# Shaping a nanobody against the MSP domain of D2007.2

A histidine sat in a loop just past the end of a beta strand, offering a ring that could both pack against other side chains and form hydrogen bonds. It belonged to our target, the MSP domain of the uncharacterized Caenorhabditis elegans protein D2007.2.

The target sequence: GVTVIPRVARFSIEGGLSTHTLMNHSDNRIAVKITCSDNNMYRVTPVYATVEPGQSLPLHIARITSDLIKRDRLCVNILEADGNKEAREIFKKNANTRAPASINMALEA

The starting binder, a nanobody of 123 residues: EVQLVESGGGLVQPGGSLRLSCAASGFTFSSYPMSWVRQAPGKGLEWVAVILPDGNQKDYVDSVKGRFTISRDNAKKSLYLQMNSLRAEDTAVYYCARFSLAGDPSGRGGYVRGQGTLVTVSS

Here is the predicted structure of the unmutated complex.
Amino acid sequence: GVTVIPRVARFSIEGGLSTHTLMNHSDNRIAVKITCSDNNMYRVTPVYATVEPGQSLPLHIARITSDLIKRDRLCVNILEADGNKEAREIFKKNANTRAPASINMALEA
Amino acid sequence: EVQLVESGGGLVQPGGSLRLSCAASGFTFSSYPMSWVRQAPGKGLEWVAVILPDGNQKDYVDSVKGRFTISRDNAKKSLYLQMNSLRAEDTAVYYCARFSLAGDPSGRGGYVRGQGTLVTVSS
Repeated sequence: GVTVIPRVARFSIEGGLSTHTLMNHSDNRIAVKITCSDNNMYRVTPVYATVEPGQSLPLHIARITSDLIKRDRLCVNILEADGNKEAREIFKKNANTRAPASINMALEA
Repeated sequence: EVQLVESGGGLVQPGGSLRLSCAASGFTFSSYPMSWVRQAPGKGLEWVAVILPDGNQKDYVDSVKGRFTISRDNAKKSLYLQMNSLRAEDTAVYYCARFSLAGDPSGRGGYVRGQGTLVTVSS
């Protein structure tokens, strides 16, 4: 499987950076695509990545300064990665043929 | 050379406890996420628990939550698994495992893991 720790990113209204670790426990290379419920308020790095079996990947989430308090979510979308293809290509090629597995992360202010 | 050496396995009755240890060498232990994985007879590897470098961020597979506790001592380069309320389905070879970091030029797929320690839970 795949885990992300922590699953909750907490911010003040002054914004800032939250750091999380994605870990691939499976025997297969995976491609990840990270989507966000509010791309104007949050920036995520990386948006696309491949992760080898037994590899960890840091995720960085930045929030702008804003006094708007609401809950948002990130979705970590996961597909098995064949060959040496880049994650963006894997998600584009499989957009209509395979439903990705997902991990939801909470974004709280 | 990276080495991980597990110990503390054995035969225990259901409801019993064991503490597994893993001695790490050949790498900067305090920089790596570490995990315990297990392999039951005739089954594939199952991830059990993971702990981040700071020792405070942990997660577990649902079947062991509340019964197992992962911990680490970075000064001693050691990883631990306290297993309480053991059940027959916990019978497996337990491996201490190190994650590869993104961009790590060592480039090997899979976990780096030791030889394992056998835990048998049987009446």

Nothing here was measured: the structures were predicted, and every binding outcome was inferred from them. At each step, a script chose mutations and applied them to the best design so far, which I'll call the current lead. Residues were numbered sequentially along each chain, without an antibody numbering scheme.

## The nanobody's CDR loops

We began with D59H in CDR2 and G109A in CDR3, and predicted binding was reduced. One mutation removed a negative charge, and the other added a methyl group at a flexible glycine. Neither this variant nor the starting nanobody could be placed reliably on the target, so there were no contacts to explain the difference.

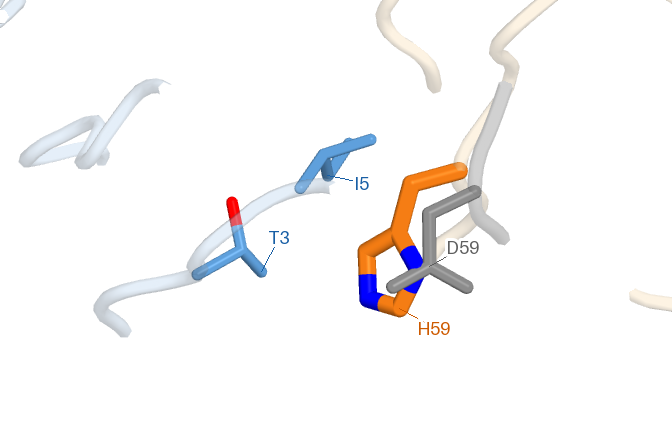
The binder's D59H mutation near target T3 and I5, with the old side chain in gray, the new one in orange and target residues in blue. Each close-up shows one of several predicted models, with close polar atoms joined by dashes; the description keeps to bonds found in a majority of the models.

Next came L52Y in CDR2 with Y111I in CDR3, and computed binding went down. An aromatic ring was added to one loop and taken from another, but the nanobody's position on the target remained uncertain. We kept the starting sequence.

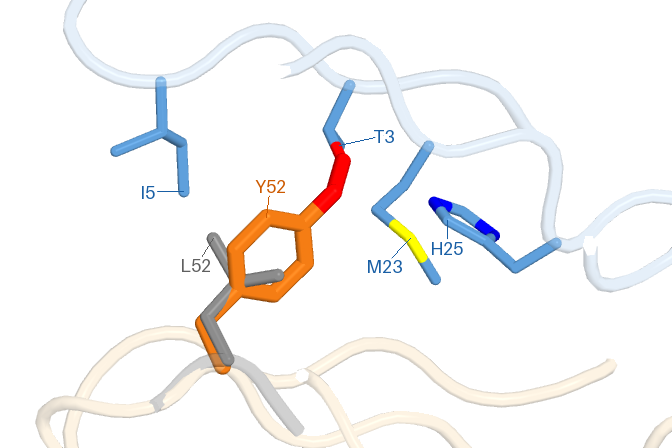
L52Y beside target T3, I5, M23 and H25, with the old binder laid onto the new pose.

The single CDR3 mutation G107R left predicted affinity about where it was. A long, positively charged side chain in place of glycine was a big chemical change, yet it produced no dependable binding geometry, and the current lead stayed the same.

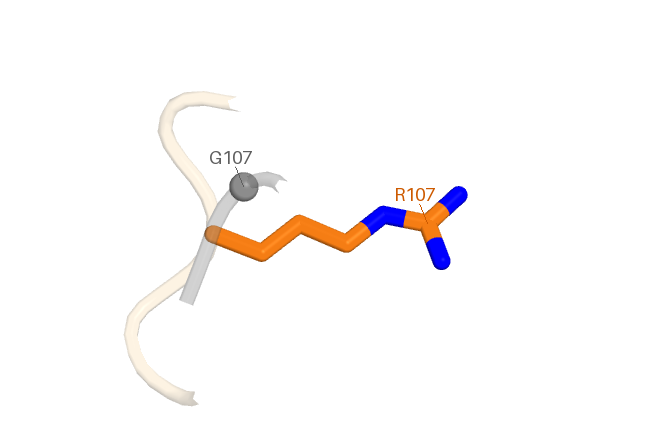
G107R on the binder, with no target residue near enough to be drawn.

With one mutation in each CDR, P33S, Q57L and S100L, predicted affinity decreased. The set added leucines to CDR2 and CDR3 and removed a rigid proline from CDR1. Without a trustworthy complex on either side of the comparison, the cause stayed unknown.

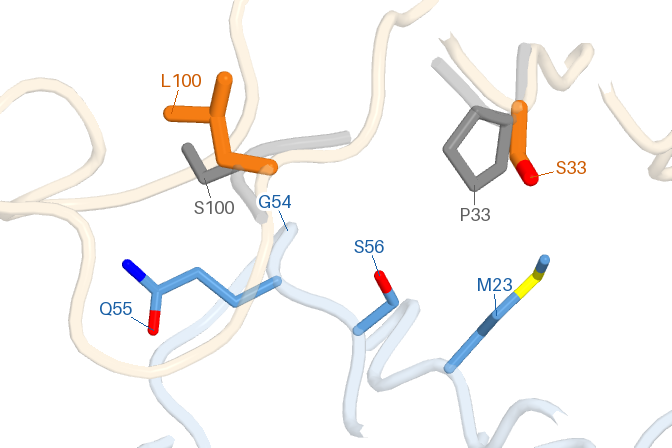
The binder's S100L and P33S, shown with target M23, G54, Q55 and S56.

## CDR3 and the target's strand edge

The following step combined S100T, G107R and Y111R, all in CDR3, and predicted binding was greatly improved. Now we had a complex to read. The backbone of binder T100 hydrogen-bonded to the backbone of target G54 and S56, much as neighboring strands pair in a sheet, and side-chain hydrogen bonds reinforced the pairing. Binder R111 formed a salt bridge with target D27, hydrogen-bonded to the backbone of S26 and of our histidine, H25, and rested against G54.

Threonine's preference for extended backbones may have suited the strand edge, and arginine's hydrogen-bond donors may have suited a loop bearing an aspartate. Binder R107 made no lasting contact. No mutation could take the credit alone, and all three went into the current lead.

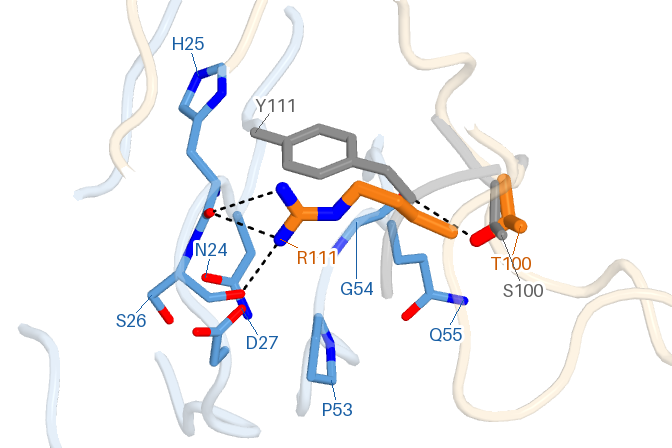
The binder's Y111R and S100T, with target N24 through D27 and P53 through Q55.

From there, F99L, R107G and R111F together left predicted binding essentially unchanged. Binder F99 had lain against target M23, H25, G54 and Q55, and leucine kept all but Q55. The restored G107 only grazed target E52 and P53. Phenylalanine at 111 gave up the arginine's salt bridge and hydrogen bonds, leaning instead on target H25, S26 and G54.

So the salt bridge was dispensable in this combination, perhaps because packing and shifts elsewhere made up for it. The variant was not carried forward.

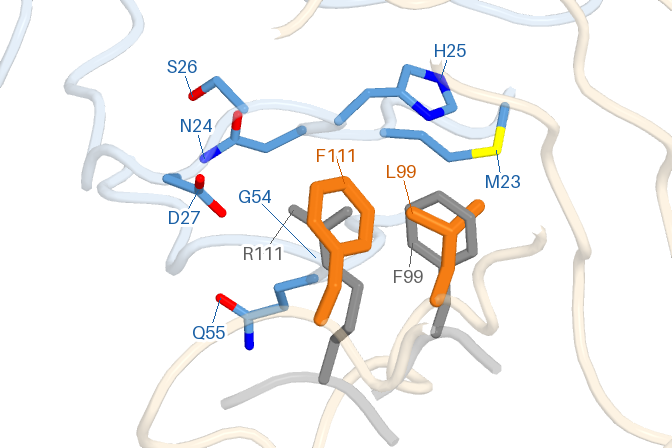
The binder's R111F and F99L among target M23, H25, S26, D27 and G54.

Computed binding went down with T100S, L101T and R111H. Serine retained the hydrogen bonds of binder T100, and position 101 hardly touched the target before or after. Histidine at 111 still bonded to the backbone of the target loop but had no salt bridge to D27, while binder A102 lost its packing against target L57. Since the salt bridge had just proved dispensable, its loss was an incomplete explanation at best.

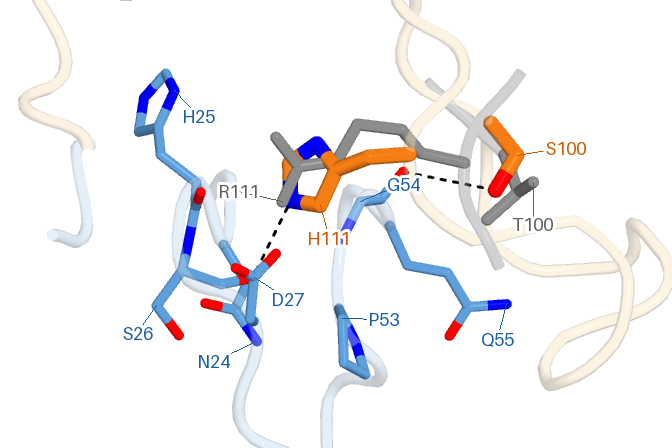
R111H and T100S on the binder, alongside target H25, S26, D27, P53 and G54.

## The surface around target M23 and H25

When V50S in CDR2 was joined by F99N and R111H, predicted affinity decreased sharply. In the current lead, binder V50 and F99 both pressed against target M23 and H25, whereas the variant could no longer be placed with confidence. Small polar side chains probably made a poor cover for a methionine and a histidine ring, although the mutation at 111 may have contributed too.

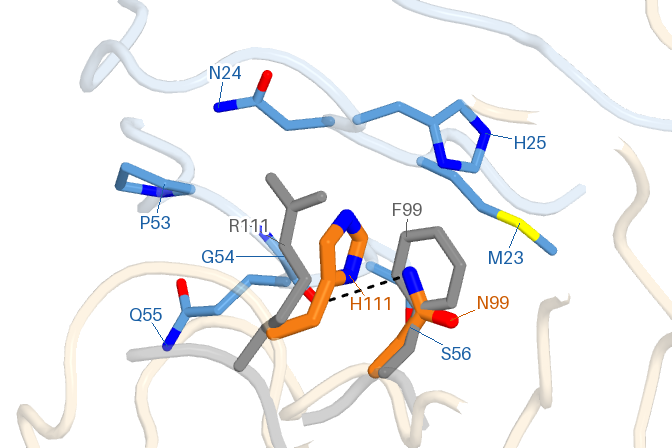
The binder's F99N and R111H, drawn with target M23 through H25 and P53 through S56.

Then came Y32H in CDR1 with F99Y, and computed binding went up. Tyrosine preserved the ring's packing on target M23, H25 and G54 and added a hydrogen bond to H25. Binder position 32 had no persistent contact in either form. Elsewhere, binder P33 settled against target M23, D59 against T3 and L101 against P58, while T100 kept only its backbone pairing.

Adding a polar group without giving up the ring was a plausible reason for the gain, though the mutations were never separated. Both entered the current lead.

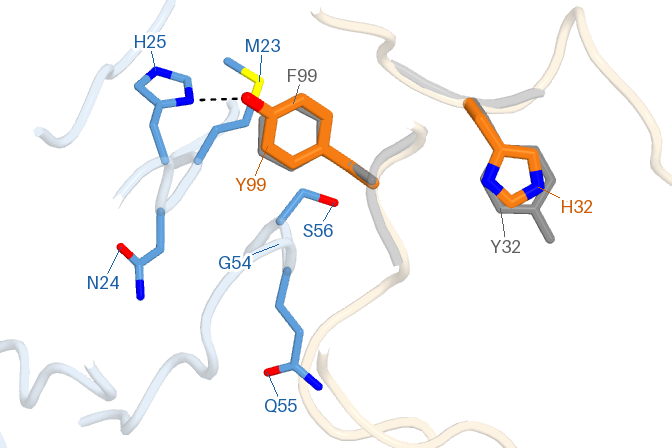
F99Y and Y32H on the binder, with target residues including M23, H25 and G54.

## The strand running toward target P58

G103T, in CDR3, made no real difference to predicted binding. The glycine had brushed target Q55, and the threonine brushed L57 and P58 instead. A few packing contacts shifted elsewhere. This position apparently lay at the rim, with room for a side chain but little for it to do, and we kept the glycine.

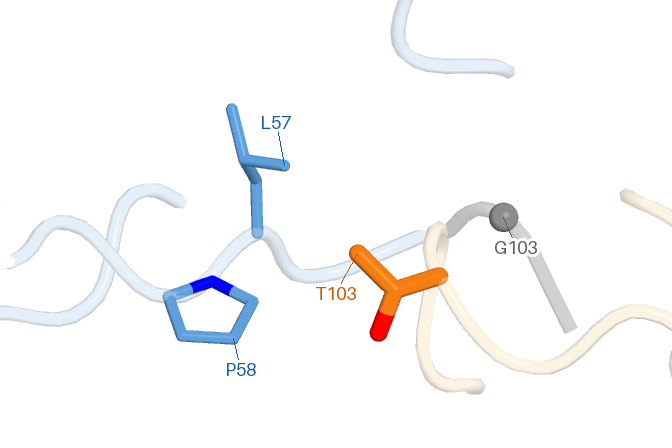
The binder's G103T next to target L57 and P58.

Predicted binding was reduced by the combination of Q57E, L101N and A102P. Binder A102 had packed against target Q55 and L57 and shared a backbone hydrogen bond with S56. Proline, which has no amide hydrogen to donate, lost that bond and lay against target P58 instead. Asparagine at 101 gave up the leucine's contact with P58, while binder position 57 stayed on target I5. The interrupted strand pairing was a likely cost, though any of the three mutations could have contributed.

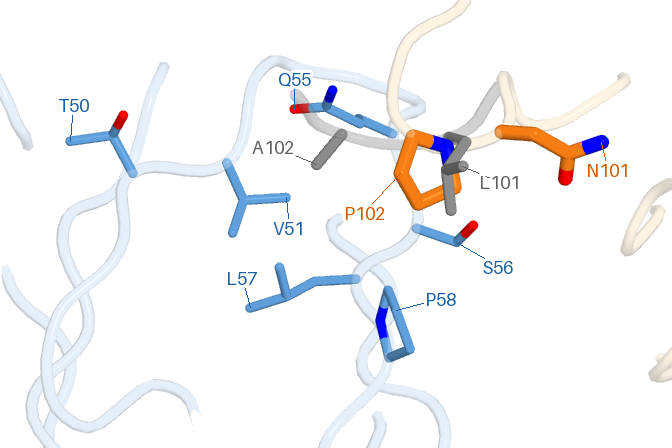
A102P and L101N on the binder, beside target T50, V51 and Q55 through P58.

The next step paired T100Q with A102N, and predicted affinity decreased. Here the backbone bonds to target G54 and S56 survived. Binder N102 packed against target L57 and P58, where alanine had met Q55 and L57, and binder L101 lost its hold on P58. Backbone pairing was evidently only part of the story, and larger polar side chains may have fitted this stretch less well.

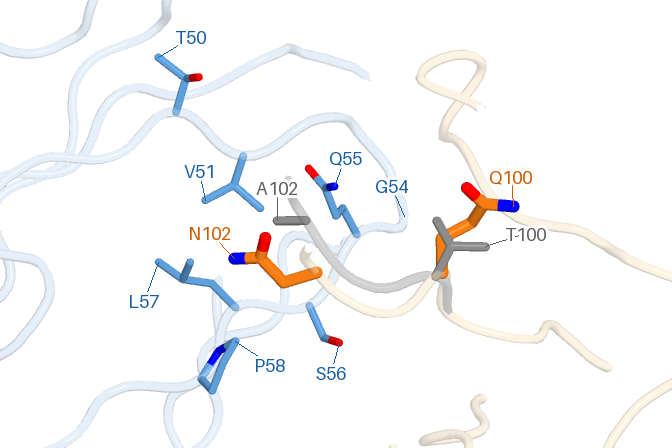
The binder's A102N and T100Q, with target T50, V51 and G54 through P58.

With Y99R and L101H, computed binding went down steeply. The tyrosine had covered target M23, H25 and G54, and the leucine had met P58, but their replacements left no reliable complex to inspect. As with the earlier asparagine, a strongly polar residue at binder position 99 accompanied the loss of a defined pose. That suggested a need for hydrophobic bulk there, although both variants carried other mutations.

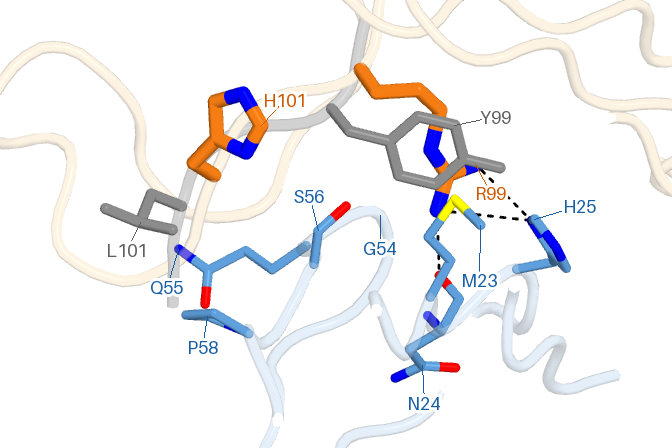
Y99R and L101H on the binder, shown with target M23, H25, G54, S56 and P58.

## The face bearing target T3, I5 and M23

Q57E together with Y99L reduced predicted binding. Leucine still packed on target M23, H25 and G54, but could not make the tyrosine's hydrogen bond to H25, which now bonded to the binder's framework residue W47. Glutamate at 57 lay against target I5, as glutamine had. The complex held together, consistent with a hydrophobic residue sufficing for the pose, but this step could not tell us which mutation was costly.

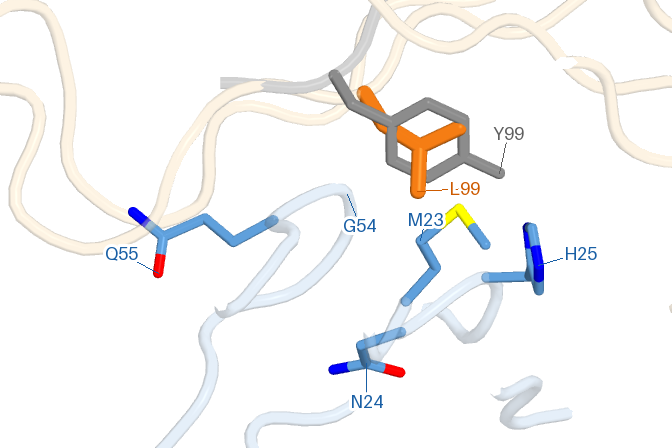
The binder's Y99L with target M23, N24, H25, G54 and Q55.

With P33V alone, in CDR1, predicted affinity increased. Proline and valine both packed against target M23. Around them, binder R111 gained contact with target G54, while binder L52 and D59 drew away from T21 and T3, respectively. Those shifts did not clearly explain the gain. Valine may have fitted the methionine better, or removing proline may have relaxed the backbone. V33 became part of the current lead.

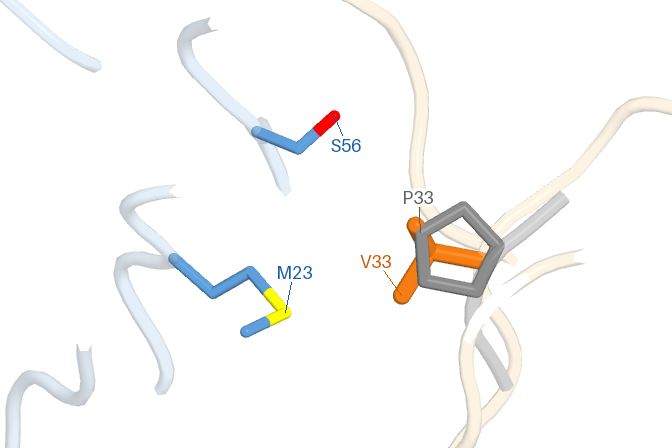
P33V on the binder, near target M23 and S56.

Q57E was then tried by itself, and computed binding went down. The side chain packed on target I5 before and after, and no other contact changed. Because glutamine and glutamate have nearly the same shape, charge was the likely cause: a carboxylate may have been poorly solvated beside the isoleucine, or repelled by the binder's own D59. This mutation could therefore have accounted for some of the loss in both earlier variants that carried it.

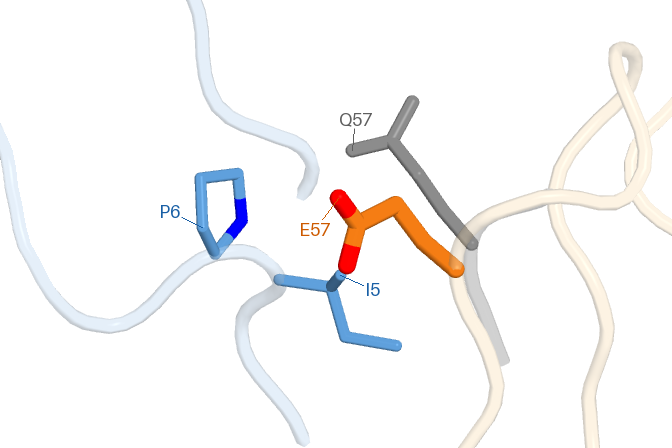
The binder's Q57E beside target I5 and P6.

Pairing D59L with L101S decreased predicted affinity. Leucine at 59 kept the aspartate's contact with target I5 and also reached T3. Serine at 101 only skimmed target Q55, S56 and P58, where leucine had packed against the proline, and binder A102 lost contact with Q55. The thinner packing along CDR3 may have outweighed anything gained in CDR2, but the two effects were not separated.

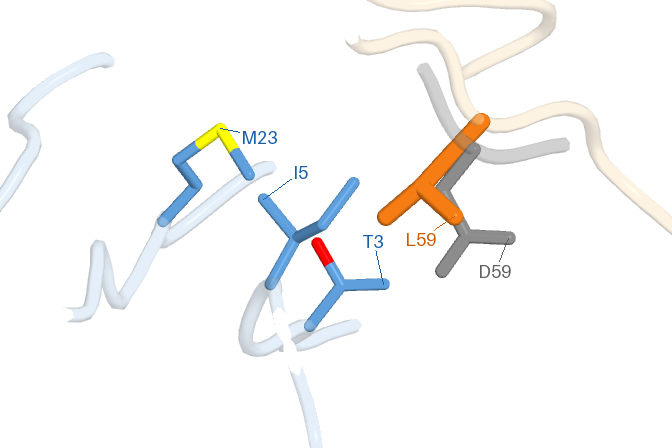
D59L on the binder, with target T3, I5 and M23.

## The whole interface

The best design overall was the one that emerged from the P33V step. It carried Y32H, P33V, F99Y, S100T, G107R and Y111R. Its interface was modelled with confidence, and its predicted binding was greatly improved over the start.

Its sequence: EVQLVESGGGLVQPGGSLRLSCAASGFTFSSHVMSWVRQAPGKGLEWVAVILPDGNQKDYVDSVKGRFTISRDNAKKSLYLQMNSLRAEDTAVYYCARYTLAGDPSRRGGRVRGQGTLVTVSS

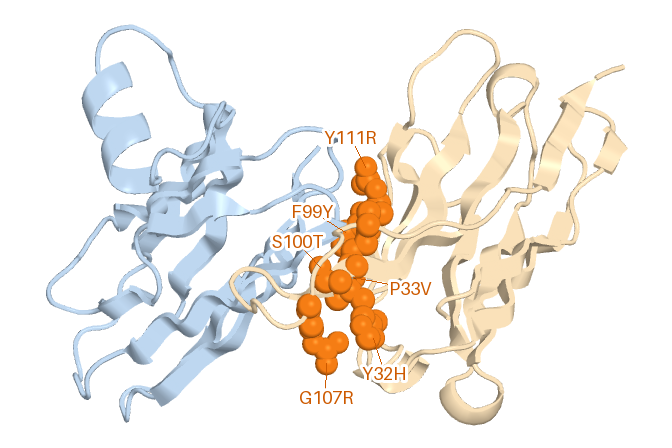
The whole final complex, with the target in pale blue, the binder in pale orange and side chains that differ from the start as orange spheres.

So what did this target want from a binder? The predictions favored a CDR3 that paired its backbone with target G54 and S56, using a compact threonine at binder position 100 and alanine at 102, with L101 between them resting on target P58. At binder position 99 they favored hydrophobic bulk, and the best design used tyrosine, which both packed against target H25 and hydrogen-bonded to it. Arginine at 111 engaged the target's loop backbone and D27, although phenylalanine was tolerated in one combination.

Beside that core, the favored design covered target T3, I5, M23 and H25 with the binder's hydrophobic V33, W47, V50 and L52. The cleanest evidence came from single mutations, where the predictions preferred valine to proline at 33 and neutral glutamine to glutamate at 57. Binder positions 32, 103 and 107 made little or no direct contact.

The clearest thing to avoid was a negative charge at binder position 57. With less certainty, since those mutations came in groups, the predictions also disfavored asparagine or arginine at 99, polar replacements for V50 or L101, histidine at 111, larger side chains at 100 and 102, and a proline at 102 that interrupted the backbone pairing.